# Review of a minibinder against a Bacillus helix-turn-helix domain-containing protein

The target is a helix-turn-helix domain-containing protein from Bacillus, possibly a single domain of it.

Target sequence: MILNLSIEKALVRRIKLIRFINQENRWFRIKEISSHLQITDVTVRKDIELLKEEVMESWSLTIEKGKGVYLEKTLNESLSLVESRILRKSLVLKICEELIFKKNTIHSLSQKLHLQPSSLYTTINKLGKKYTTLV

Starting binder sequence: MPELAKEIFDDLFKEVKKTKDKNLYFFFVAVYLEIMGELDGEEEARKVLKEWIEKYGLEEFLKQ

All structures and changes in binding described here come from computation, and none has been measured.

## Step 1: E to D at position 34

Changing E to D at position 34, in the binder's second helix, is predicted to be tolerated. E34 lies against target L5, L127 and Y131, with a salt bridge to K130 and a hydrogen bond to Y131. Aspartate keeps the charge but is one methylene shorter, and it trades these interactions for a contact with target M1. That this costs nothing apparent suggests the glutamate's polar bonds add little net benefit. The starting design remains the reference, the best design so far and the basis for the next mutation.

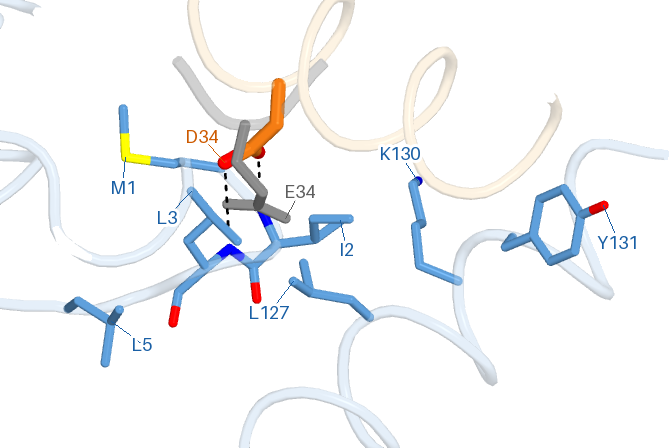
E to D at position 34, with the old side chain in gray, the new one in orange and target residues including M1, L127, K130 and Y131 in blue. The close-ups each come from a single predicted structure, whose polar contacts are dashed; only those that persist from model to model count as bonds in the text.

## Step 2: L to V at position 12

In the first helix, L to V at position 12 is predicted to be damaging. The leucine reaches target C96, E97 and F101, while the valine variant cannot be placed reliably on the target. Valine is shorter and less suited to a helix, so lost reach or a less stable fold could be responsible. L12 stays.

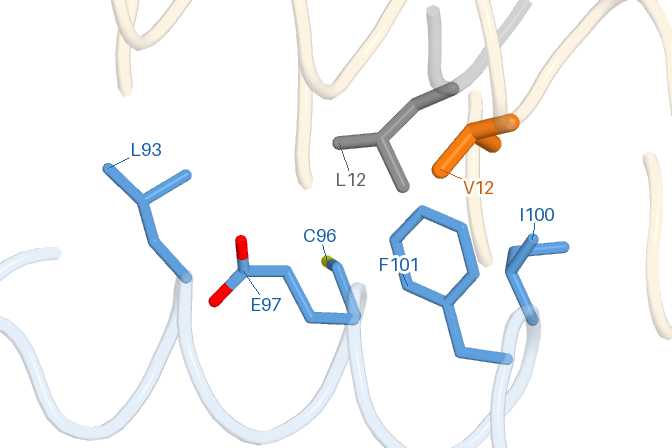
L to V at position 12, near target L93, C96, E97, I100 and F101.

## Step 3: L to Q at position 39

The mutation of L to Q at position 39, late in the second helix, is predicted to be severely damaging. L39 rests on target V12 and I15 while its backbone hydrogen bonds to R19. With glutamine, no dependable complex emerges. The backbone bond is in principle open to either residue, so the likelier problem is a polar amide facing a hydrophobic patch. The reference is unchanged.

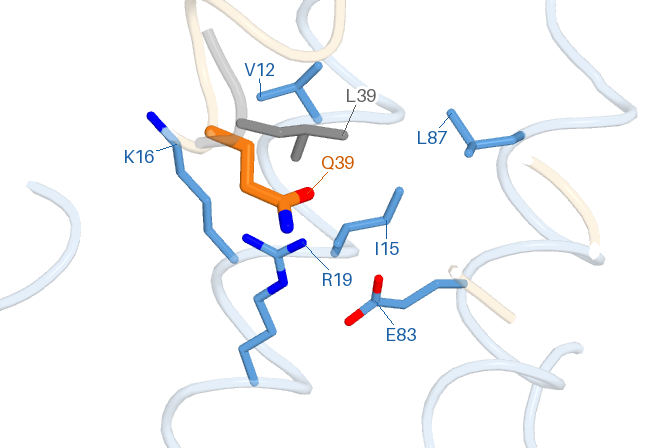
L to Q at position 39, overlaid on the reference pose beside target V12, I15, K16 and R19.

## Step 4: A to V at position 30

A to V at position 30, midway along the second helix, is predicted to be damaging. The alanine's methyl group sits against target L127 and Y131, and the variant's binding arrangement is too uncertain to describe. A branched side chain may crowd this close approach, or simply fit the helix less well. Alanine is retained.

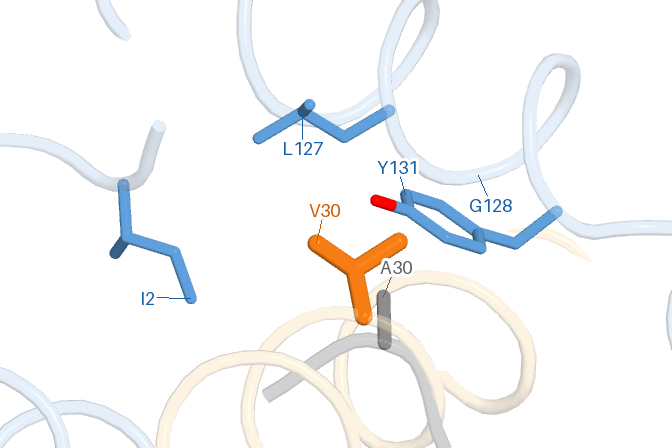
A to V at position 30, facing target I2, L127, G128 and Y131.

## Step 5: L to Y at position 62

Replacing L with Y at position 62, in the fourth helix, is predicted to be strongly advantageous. The leucine touches target V135, whereas the tyrosine has no consistent target partner in this model. Elsewhere, binder V29 comes against target Y131. These contacts do not explain so large a gain. The variant becomes the reference.

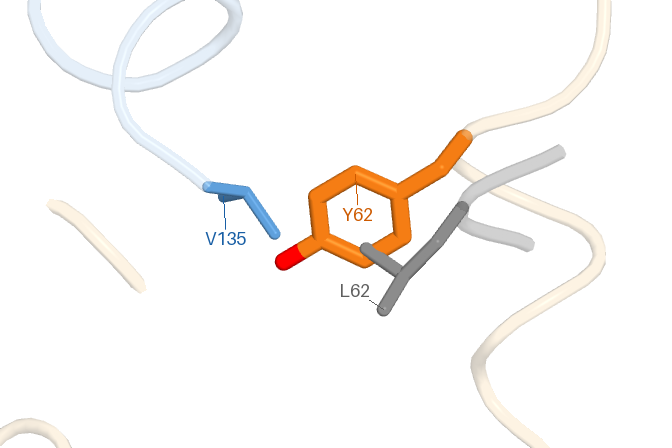
L to Y at position 62, beside target V135.

## Step 6: F to D at position 28

For F to D at position 28, in the second helix, the prediction is severely damaging. F28 covers target C96 and I100, in the hydrophobic surface that binder L12, L24 and F27 also use. The aspartate variant has no trustworthy bound model. It removes a large nonpolar ring and introduces a charge that is probably costly to bury here. F28 is kept.

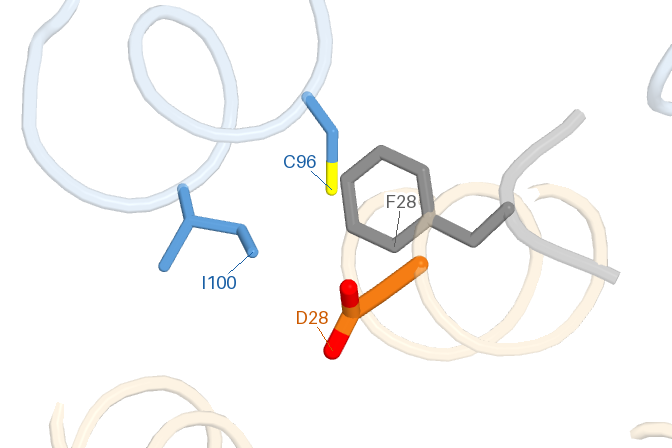
F to D at position 28, opposite target C96 and I100.

## Step 7: V to R at position 16

V to R at position 16, in the first helix, is predicted to be highly damaging. The valine only grazes target I100, and the arginine finds no lasting partner. Binder L4 also loses target L81, and binder V29 loses target Y131. So light an original contact hardly accounts for the penalty. A long, charged side chain may disturb the binder's own packing beside the hydrophobic interface. The mutation is dropped.

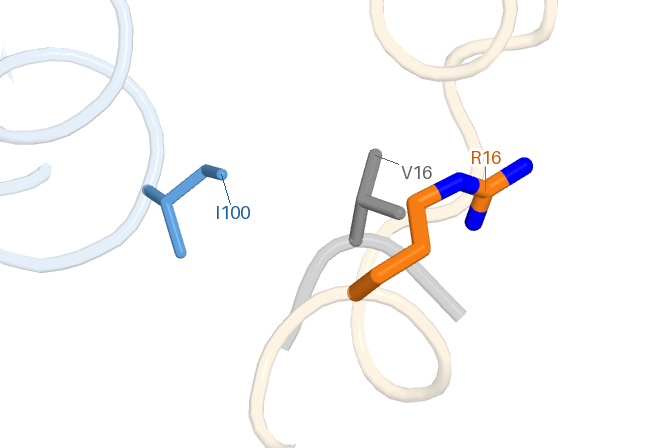
V to R at position 16, near target I100.

## Step 8: A to P at position 5

At the start of the first helix, A to P at position 5 is predicted to be advantageous. Alanine just brushes target L87, while the proline ring settles against S80, E83 and L87. Binder I8 gains target S84, and binder L12 and T19 gain target I100, although some contacts with target C96 and Y131 lapse. Proline is well accommodated at the beginning of a helix, where its missing amide hydrogen is not needed, so it plausibly adds contact surface at little cost to the fold. P5 joins Y62 in the reference.

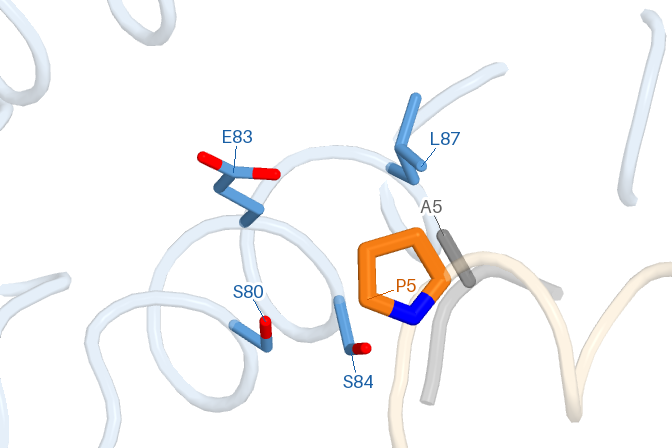
A to P at position 5, alongside target S80, E83, S84 and L87.

## Step 9: P to K at position 2 and Y to F at position 62

Together, P to K at position 2 and Y to F at position 62 are predicted to be damaging. Neither residue at position 2, in the binder's opening loop, holds a regular target contact. In the current reference, Y62 lies along target T132, T133 and L134. Phenylalanine meets V135 instead, and binder R46 picks up target L134. Removing the hydroxyl may reposition the ring, or removing the proline may loosen the loop, but the two effects cannot be separated. Neither mutation is kept.

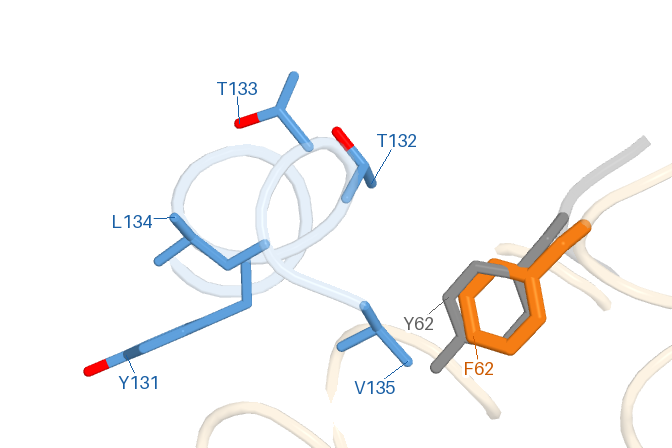
Y to F at position 62, with target residues Y131 through V135.

## Step 10: P to Q at position 5

P to Q at position 5 is predicted to be tolerated, with no clear gain or loss. The proline's packing against target S80, E83 and L87 gives way to a hydrogen bond with E83. A polar interaction can apparently stand in for the ring at this partly polar site, so proline's rigidity does not look essential. The reference keeps P5.

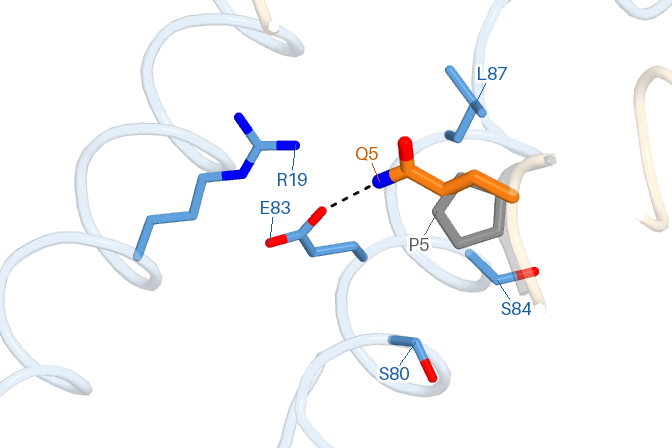
P to Q at position 5, among target R19, S80, E83, S84 and L87.

## Step 11: F to G at position 26 and L to F at position 39

The pairing of F to G at position 26 with L to F at position 39 is predicted to be severely damaging. Early in the second helix, F26 covers target G128, Y131 and T132, which glycine scarcely reaches. Near the other end, F39 still meets target V12 and I15 and extends to K16 and R19, but the backbone hydrogen bond to R19 disappears. Binder E34 loses its polar bonds to target K130 and Y131, and binder E38 its salt bridge to target K16.

Glycine removes packing surface and tends to destabilize helices, while the larger ring at position 39 may displace its neighbors. Either or both could be responsible, and both are discarded.

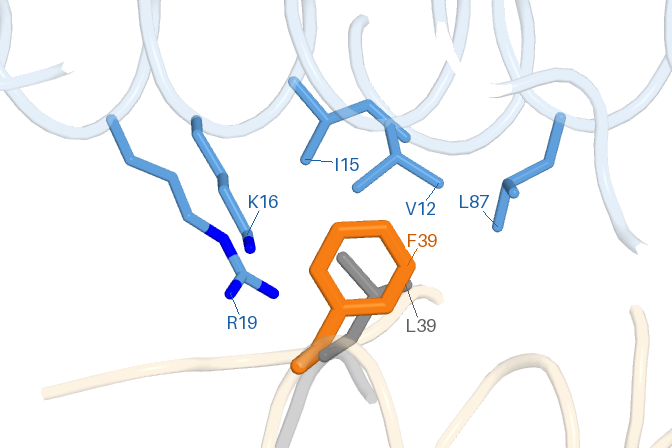
L to F at position 39, beside target V12, I15, K16 and R19.

## Step 12: L to S at position 4 and V to F at position 31

Combining L to S at position 4 with V to F at position 31 is predicted to be advantageous. In the opening loop, serine gives up the leucine's contact with target S80 but preserves the backbone hydrogen bond to S84. In the second helix, V31 touches target V92, L93 and C96, and F31 retains V92 and L93. Nearby, binder I8 gains target L93, binder F9 moves from target L93 to L87, and binder E3 comes against target S84.

The aromatic ring may fill the hydrophobic site more fully, and serine may suit an exposed loop better, but neither mutation is tested alone. Both enter the reference.

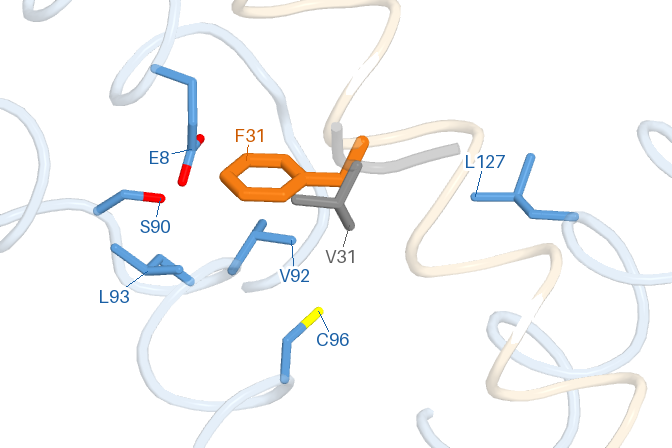
V to F at position 31, facing target E8, S90, V92, L93 and C96.

## Step 13: L to I at position 24 and Y to R at position 62

L to I at position 24 and Y to R at position 62 are predicted to be tolerated as a pair. In the second helix, isoleucine meets target L99 and I100 just as leucine does. Y62 now rests on target L134 and V135, while arginine only skims V135. Among other shifts, binder N23 loses its hydrogen bond to target N125 and binder F27 gains target I95. Unless the mutations offset each other, position 62 does not strictly need an aromatic ring. The reference stands.

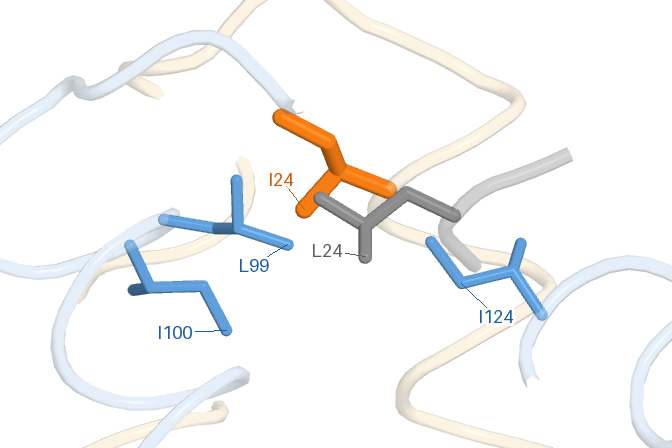
L to I at position 24, near target L99, I100 and I124.

## Step 14: L to V at position 39

The prediction for L to V at position 39 is that it is tolerated. Valine preserves the packing with target V12 and I15 and the backbone hydrogen bond to R19. Set beside the glutamine result, this suggests that nonpolar character matters more here than leucine's full length. With nothing gained, L39 remains.

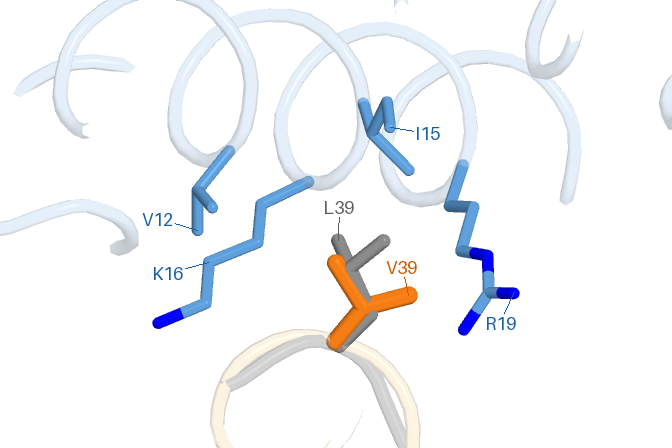
L to V at position 39, opposite target V12, I15, K16 and R19.

## Step 15: E to Y at position 3

In the opening loop, E to Y at position 3 is predicted to be tolerated. E3 forms a salt bridge with target R88, touches S84 and hydrogen bonds through its backbone to S80. Y3 instead makes a backbone hydrogen bond to target S84, as binder S4 loses its own. The loop seems able to attach in more than one way, and the salt bridge looks dispensable. The mutation is not carried forward.

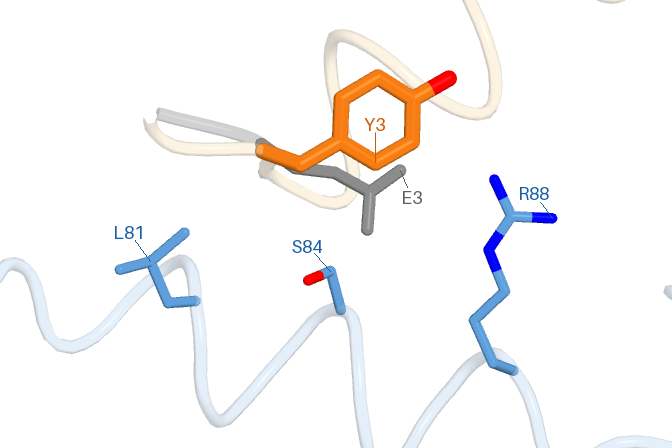
E to Y at position 3, alongside target L81, S84 and R88.

## Step 16: F to I at position 9

F to I at position 9, in the first helix, is predicted to be tolerated and essentially neutral. The phenylalanine leans on target L87, whereas isoleucine makes no persistent contact with the target. Binder F31 gains target S90, and binder E34 gains target I2 and Y131, while the opening loop loses contacts with target S84. Either the ring contributes little or these shifts compensate for it. F9 stays in the reference.

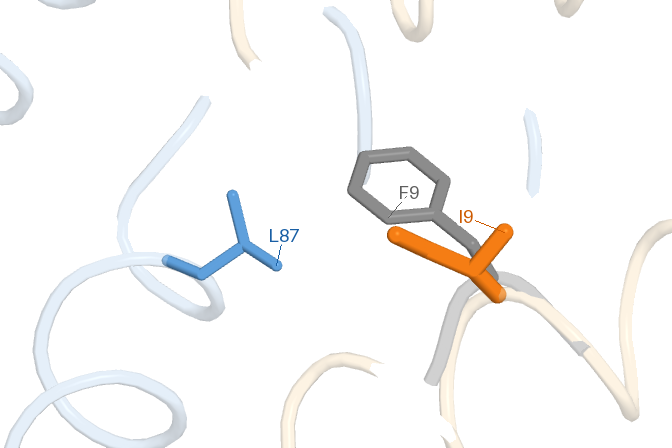
F to I at position 9, near target L87.

## Step 17: E to P at position 3 and F to I at position 27

Introducing E to P at position 3 along with F to I at position 27 is predicted to be highly damaging. Like Y3 before it, P3 takes over the backbone hydrogen bond to target S84 and lacks the salt bridge to R88. In the second helix, F27 spans target L3, V92, C96, I124 and L127, while isoleucine reaches only L127 and G128. Binder N23 also parts from target N125.

Since a similar loop rearrangement is tolerated with tyrosine, the loss of the F27 ring is the likelier cause, though proline could carry a penalty of its own. Both mutations are left behind.

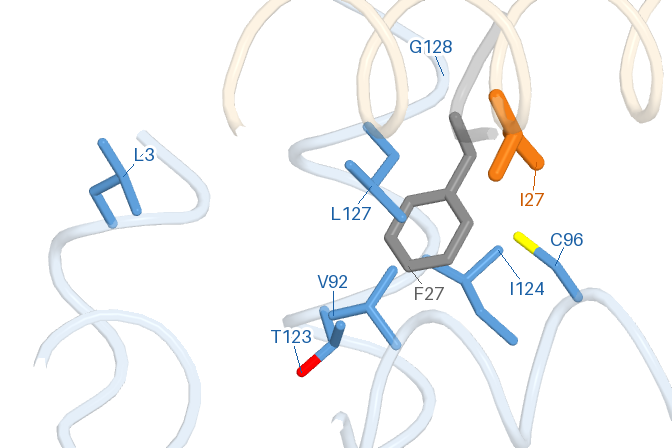
F to I at position 27, among target L3, V92, C96, I124, L127 and G128.

## Step 18: P to H at position 5 and L to I at position 24

P to H at position 5, together with L to I at position 24, is predicted to be damaging. Histidine meets target E83, S84 and L87 as proline does, and isoleucine keeps target L99 and I100, so the direct contacts offer no explanation. I24 is part of a tolerated pair in step 13, which points tentatively to a poorer fit of the histidine ring without isolating it. The reference does not change.

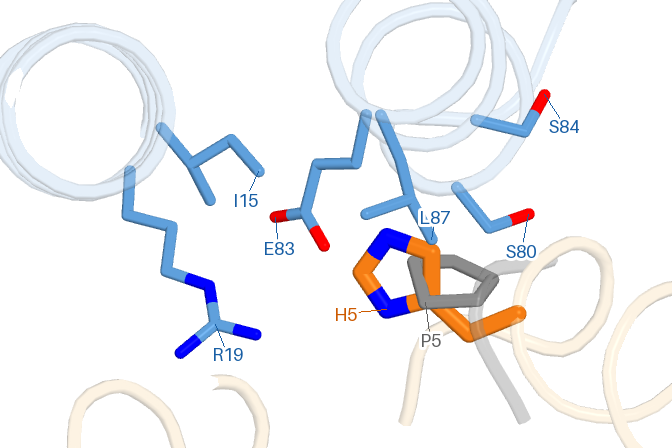
P to H at position 5, beside target S80, E83, S84 and L87.

## The resulting design

The best design is the reference from step 12. It carries L to S at position 4, A to P at position 5, V to F at position 31 and L to Y at position 62. This set is predicted to be strongly advantageous relative to the start, and the interface is modelled with confidence.

Final binder sequence: MPESPKEIFDDLFKEVKKTKDKNLYFFFVAFYLEIMGELDGEEEARKVLKEWIEKYGLEEFYKQ

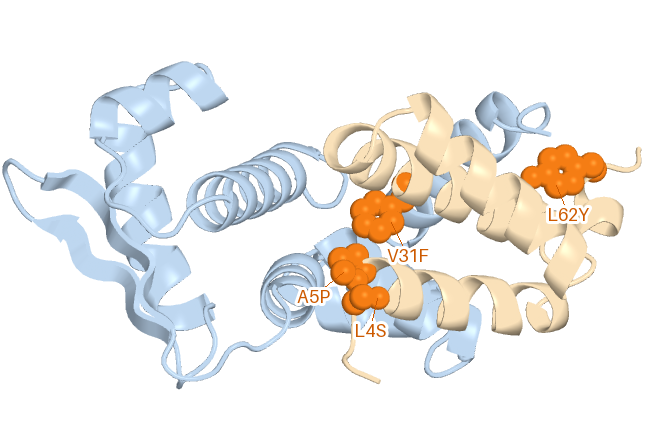
The whole final complex, with the target in pale blue, the binder in pale orange and the side chains that differ from the start as orange spheres.

## What this target wants from a binder

The predictions favor a broad hydrophobic face against target V92, L93, C96, L99, I100 and F101, extending toward I124, L127 and Y131. The binder supplies it through aromatic F27, F28 and F31, flanked by L12, L24 and F26. Single mutations support leucine at position 12, a nonpolar residue at 28 and a small one at 30. The case for rings at positions 26, 27 and 31 rests on paired mutations and is less certain.

Around that face, the models favor an aliphatic residue, leucine or valine, at binder position 39 against target V12 and I15. Binder position 5 does well with proline or glutamine near target E83. Tyrosine is strongly preferred to leucine at binder position 62, for unclear reasons, and arginine may also serve. Binder positions 3, 9 and 34 each accept a substitution that removes their original contacts, so the salt bridges to target R88 and K130 appear optional.

The predictions argue most strongly against aspartate at binder position 28, arginine at 16 and glutamine at 39, all of which put charge or polarity on or beside a hydrophobic patch. They also discourage added bulk at position 30 and smaller side chains in place of the large ones on the central face.